The target was an EthD family reductase from a Dehalococcoidia bacterium, possibly a single domain of it: MVDVPNRGGHRRGATMVKLISLVYRKRGVSDADFYGYWRDTHGPLVARTIPFAKRYVQNHPLQWTGFTYDADGIVEMWFDTEDHVRAYLEWRNTAGARDLKEDEDRFQDFRKTRRFVVREHQFETTGRPWNAGAGLPHGAG

The starting binder was a nanobody (VHH): DVQLQASGGGSVQAGGSLRLSCVASQNIIKFEGMGWYRQVPGSQRERVALIFGTFADYAGSVEGRFTISRDNAKNSIYLQMNNLKPEDSAVYYCRADSVDDYWGQGTQVTVSS

Structure prediction before any mutation:
Amino acid sequence: MVDVPNRGGHRRGATMVKLISLVYRKRGVSDADFYGYWRDTHGPLVARTIPFAKRYVQNHPLQWTGFTYDADGIVEMWFDTEDHVRAYLEWRNTAGARDLKEDEDRFQDFRKTRRFVVREHQFETTGRPWNAGAGLPHGAG
Amino acid sequence: DVQLQASGGGSVQAGGSLRLSCVASQNIIKFEGMGWYRQVPGSQRERVALIFGTFADYAGSVEGRFTISRDNAKNSIYLQMNNLKPEDSAVYYCRADSVDDYWGQGTQVTVSS
């Protein structure tokens, strides 16, 4: 624990497992309604309802010229182990998940959802800055 | 139908311990998830602990202080509550999280400062 600041707190990066879900808007739901409901109503419900997850994050796509997005959003959930992910997915088939699944049906098409169970591998970006002594133009030094 | 009977509530001073019990009228092995919920008047019931298979999950406010356990031979789940705080005062309910939703009657826990 010499100069690694978060070595003892390896919650998301070292040994954790992530469930990534690609989410899709329900037919007939506008962009404003989908992203607003997802952030302001659905997100809090997820955070207080789902078991085993250590972190829950919604990724709302930014509009970028030339980018074509295959999904309307990406959900990330972090778990301690693969077995916790499995337990979470099985829990979704119980009455405990009823409110969550009913709320999902209000704004997303869950039948299209695609999932990945992944392990993160972190690399520090220690590459040279753009202007490390080169003559690149910039506003200030 | 499944009947769930919760017991073990009572009054205790802050820092004390209580153990809640929930006995089912049927074999609990068939329920993947069982849990404890609590409610103060005027609020929604909140999940305190879930046991699902061999895994336990806890609300952040009770993690490290409460332990859920399961004894299939006695058709029971338990909630060991240590280092109790006044904020833990509530009616506690047990629940079986199956396709059919089953709830027990509540047991009152009162923690005085």

Residues are numbered sequentially along each chain, not by an antibody scheme. On the target, the site included a loop carrying Pro51 and Phe52, a helical surface from Asp83 to Trp91, and the stretch from Asn93 to Arg98. The nanobody's CDR2 covered the first two, while CDR3 lay near the target's Ala95. The starting binder also had a Phe52 of its own.

All structures and effects on binding here are computational predictions, plausible guesses rather than measured results. Each mutant was built on and compared with the template, the best design up to that point.

## Mutant 1: F55V

In CDR2, the binder's Phe55 rested against the target's Phe52, Asp83, His84 and Ala87. Replacing it with valine was expected to help binding, and F55V entered the template.

Val55 kept all of these neighbours except Ala87. Elsewhere, the binder's Glu32 moved away from the like-charged target Glu90, and its Arg95 lost a hydrogen bond to the target's Ala95 backbone. A compact hydrophobic side chain may have let the binder settle more comfortably.

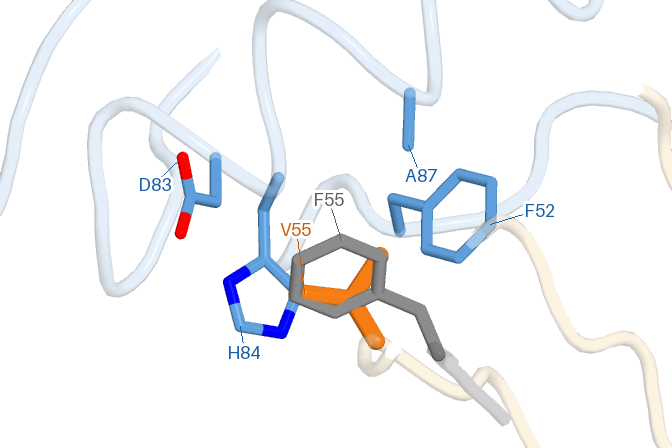
F55V beside target Phe52, Asp83, His84 and Ala87, with the old side chain gray, the new one orange and the target's residues blue. In every panel, a dashed line is a polar contact in that particular model; only those that persist from model to model count as bonds in the text.

## Mutant 2: F52L

The binder's Phe52, also in CDR2, touched the target's Phe52, Ala87, Glu90, Trp91 and Thr94. Leucine here made no real difference to predicted binding, so the template stayed.

Leu52 reached the same residues apart from Thr94. The binder's Val55 picked up target Ala87, and its Asp97 hydrogen-bonded to the target's Ala95 backbone. An aromatic ring was apparently dispensable.

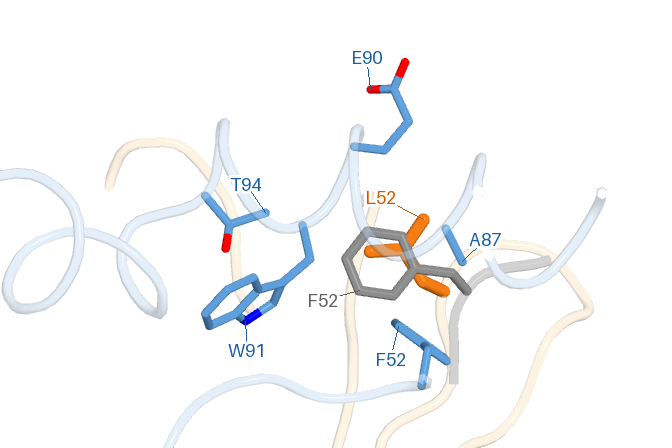
F52L with target Phe52, Ala87, Glu90, Trp91 and Thr94.

## Mutant 3: F52N/D101N

This mutant put asparagine in place of both the binder's Phe52, on its largely hydrophobic patch, and CDR3's Asp101, which grazed target Ala95. The pair was expected to hurt binding badly and was dropped.

The model could not place the binder reliably, leaving no contacts to interpret. Burying a polar amide among hydrophobic side chains is a plausible cause, though the two mutations were not separated.

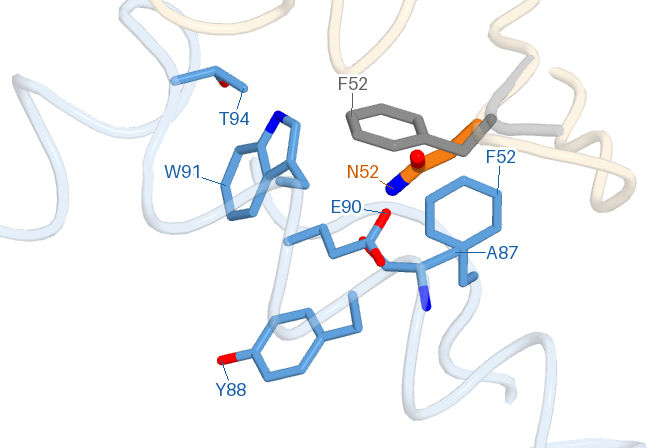
F52N laid onto the template's pose, with target Phe52, Ala87, Tyr88, Glu90, Trp91 and Thr94.

## Mutant 4: D57N/S98A

The binder's Asp57, in CDR2, lay against target Pro51 and Phe52 and hydrogen-bonded to the latter's backbone. Its Ser98, in CDR3, shared a backbone-to-backbone hydrogen bond with target Ala95. Changing them to asparagine and alanine was predicted to hurt severely, and neither was kept.

Again, no trustworthy binding mode emerged. Asparagine may be a poorer acceptor for a backbone NH than aspartate, or alanine may have altered the shape of CDR3.

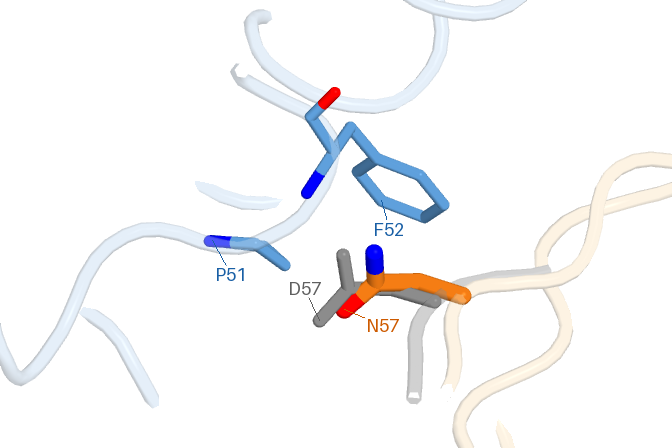
D57N with target Pro51 and Phe52.

## Mutant 5: F52V

Valine was next to replace the binder's Phe52, whose ring spanned the target's Phe52, Ala87, Glu90, Trp91 and Thr94. This mutation was expected to help greatly, and the mutant became the template.

Val52 touched only target Phe52, Ala87 and Glu90, but the binder's Leu50 now reached Trp91 and its Val55 reached Ala87. The binder's Asp97 gave up a hydrogen bond to target Thr94. Since leucine had been neutral, the benefit probably came from valine's shorter, branched shape, which stayed hydrophobic while letting its neighbours close in.

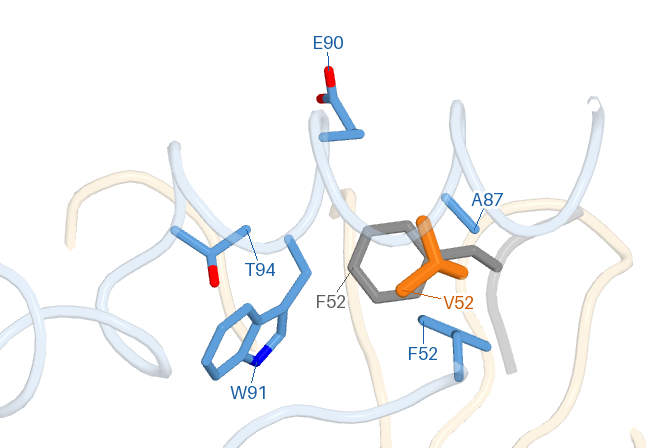
F52V with target Phe52, Ala87, Glu90, Trp91 and Thr94.

## Mutant 6: E32P/A56T

The binder's Glu32, in CDR1, only brushed target Glu90 and Thr94, and its Ala56, in CDR2, was marginally in touch with target Phe52. Together, proline and threonine were expected to help, so both were carried forward.

Pro32 nestled against Glu90 and Thr94, while Thr56 merely skimmed target Phe52 and His84. The binder's Arg95 regained its hydrogen bond to the target's Ala95 backbone. Trading an acid near Glu90 for a rigid, uncharged ring offers a likely explanation, although Thr56 may have contributed.

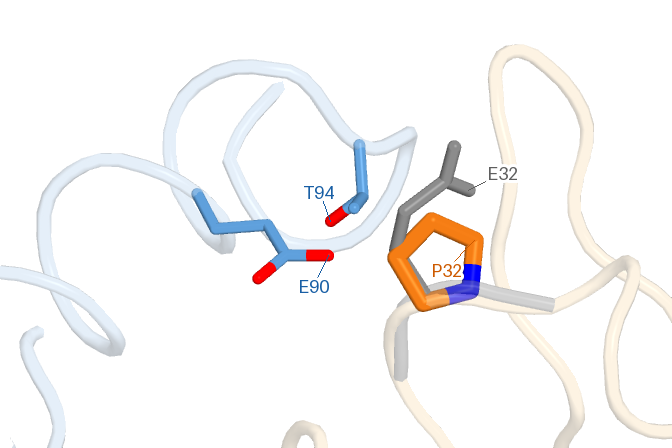
E32P with target Glu90 and Thr94.

## Mutant 7: G53R

Gly53, in the binder's CDR2, had no consistent contact with the target. With arginine there, expected binding was about the same, and the template was retained.

Arg53 leaned on target Glu90 and formed a salt bridge with it. The cost of desolvating and ordering a long charged side chain may have cancelled the attraction.

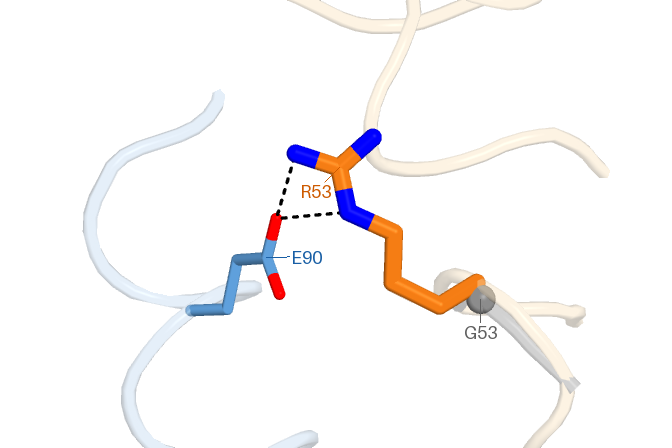
G53R with target Glu90.

## Mutant 8: T54S/D101S

The binder's Thr54, in CDR2, made no lasting target contact, whereas its Asp101 now sat against target Ala95 and formed a salt bridge with Arg98. Serine at both positions was expected neither to help nor to hurt, and was not adopted.

Ser54 stayed clear of the target, and Ser101 just grazed Ala95 and Gly96. The salt bridge was gone, but a new backbone hydrogen bond from the binder's Val99 to target Arg98 may have compensated.

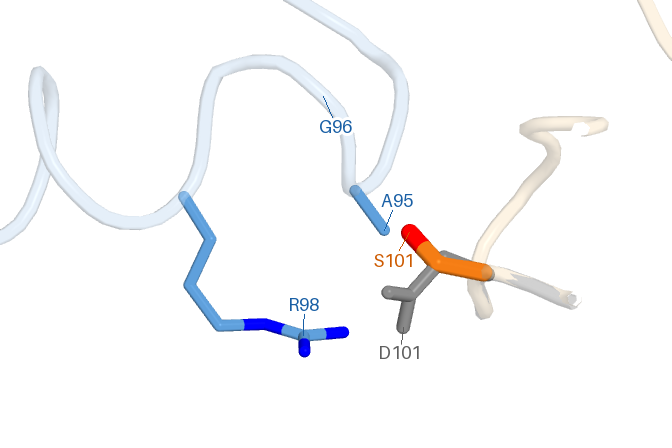
D101S with target Ala95, Gly96 and Arg98.

## Mutant 9: V99E

In CDR3, the binder's Val99 lightly touched target Asn93, Ala95 and Arg98. Glutamate left predicted binding essentially unchanged, so valine stayed.

Glu99 brushed Ala95 and Arg98 without forming a salt bridge, suggesting that this position was too peripheral to matter much.

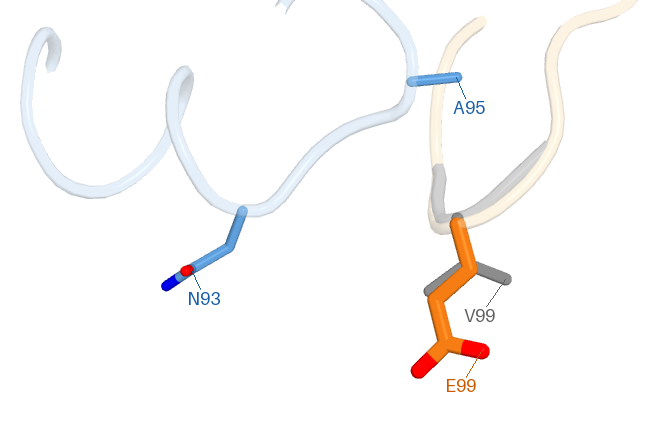
V99E with target Asn93 and Ala95.

## Mutant 10: V99E/D100N

Here the same mutation of Val99 was paired with asparagine in place of the binder's Asp100, which had only glancing contact with target Ala95 and Arg98. No appreciable effect on binding was expected, and the template stood.

Both new residues remained at the fringes of Ala95 and Arg98. Shifting the negative charge by one position seemed immaterial.

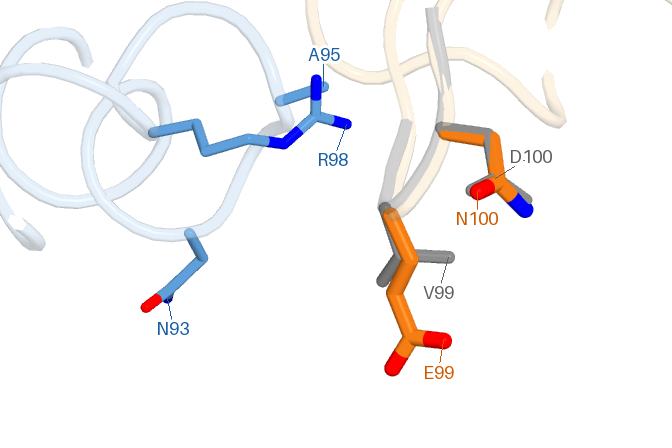
V99E/D100N with target Asn93, Ala95 and Arg98.

## Mutant 11: D100N

The binder's Asp100, loosely adjoining target Ala95 and Arg98, was then changed to asparagine alone. The prediction was again level with the template, which was kept.

Asn100 retained only a faint contact with Ala95, so the charge had probably contributed little.

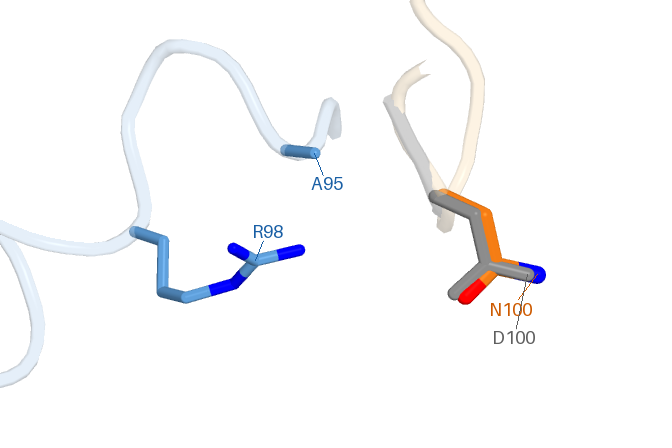
D100N with target Ala95 and Arg98.

## Mutant 12: P32E/D100Y

The binder's Pro32, seated against target Glu90 and Thr94, reverted to glutamate, while Asp100, at the margin of target Ala95 and Arg98, became tyrosine. This combination was expected to hurt a great deal and was discarded.

Glu32 pressed against Glu90, bringing two negative charges together, while Tyr100 scarcely reached Ala95. Repulsion would fit the result of mutant 6, but tyrosine was never tested alone and could share the blame.

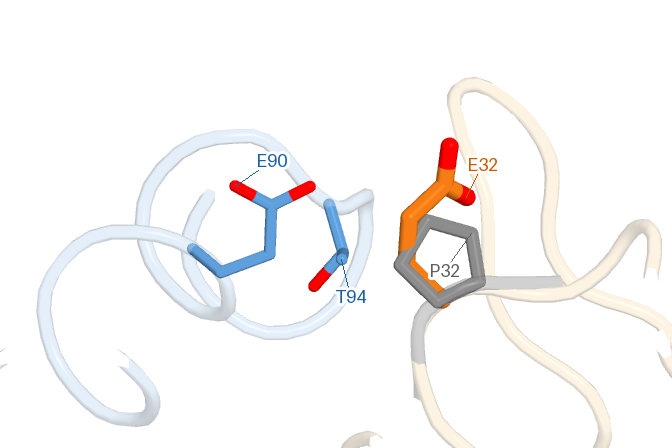
P32E with target Glu90 and Thr94.

## Mutant 13: R95K

In CDR3, the binder's Arg95 donated a hydrogen bond to the target's Ala95 backbone. The lysine mutant was expected to bind about equally well, and arginine remained.

Lys95 lost the bond and only skimmed target Gly96. That bond was apparently not essential, consistent with its loss in mutant 1.

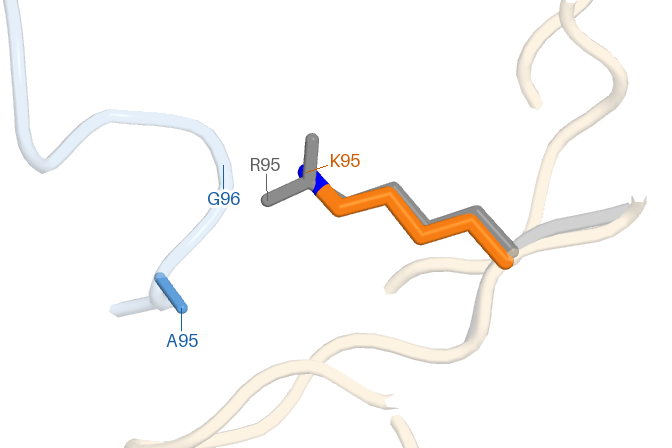
R95K with target Ala95 and Gly96.

## Mutant 14: K30R/V99E

The binder's Lys30, in CDR1, had no regular partner on the target, and its Val99 grazed target Asn93, Ala95 and Arg98. Arginine and glutamate in their places had little predicted effect, leaving the template as it was.

Arg30 found no partner either, and Glu99 again brushed Ala95 and Arg98. Both presumably faced mostly solvent.

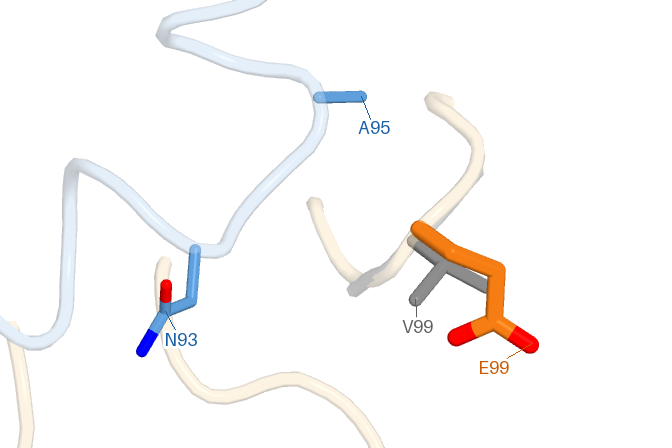
V99E with target Asn93 and Ala95.

## Mutant 15: G33T/D97Q

Two binder residues bordered target Thr94: Gly33 in CDR1 touched it faintly, and Asp97 in CDR3 lay against it. Substituting threonine and glutamine was expected to hurt, and the mutant was set aside.

Gln97 kept the contact and added a hydrogen bond to Thr94, while Thr33 grazed target Glu90, Trp91 and Thr94. However, the binder lost Pro32's contact with Thr94, Arg95's hydrogen bond to Ala95 and Asp101's salt bridge with Arg98. Extra bulk from either mutation may have displaced the loops.

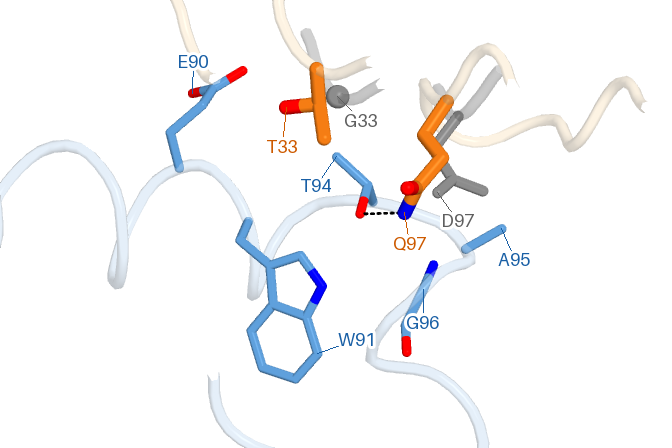
G33T/D97Q with target Glu90, Trp91, Thr94, Ala95 and Gly96.

## What the predictions favor

The best design was mutant 6, carrying E32P/F52V/F55V/A56T: DVQLQASGGGSVQAGGSLRLSCVASQNIIKFPGMGWYRQVPGSQRERVALIVGTVTDYAGSVEGRFTISRDNAKNSIYLQMNNLKPEDSAVYYCRADSVDDYWGQGTQVTVSS

Its interface was modelled with confidence, and it was expected to bind far better than the starting nanobody.

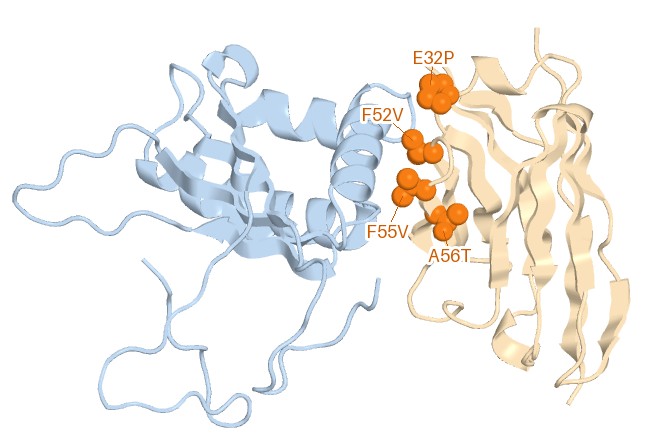
The final complex, with the target pale blue, the binder pale orange and the side chains that differ from the start as orange spheres.

The predictions favor compact hydrophobic side chains in CDR2. Valines at binder positions 52 and 55, together with Leu50, covered the surface around target Phe52, Ala87 and Trp91. Beside target Glu90 and Thr94, the predictions favor an uncharged proline at binder position 32, though it arrived together with Thr56.

Polar anchors flanked this core. The binder's framework Arg47, along with Asp57 and Ser98, hydrogen-bonded to the target backbone at Thr49, Phe52 and Ala95, respectively. Binder positions 30, 53, 54, 95 and 99 to 101 each tolerated at least one substitution without predicted gain, even one that added a salt bridge.

The changes to avoid were all seen in pairs and so remain suspects: a polar residue at binder position 52, an acid at 32 facing target Glu90, altering Asp57 and Ser98, and added bulk around target Thr94.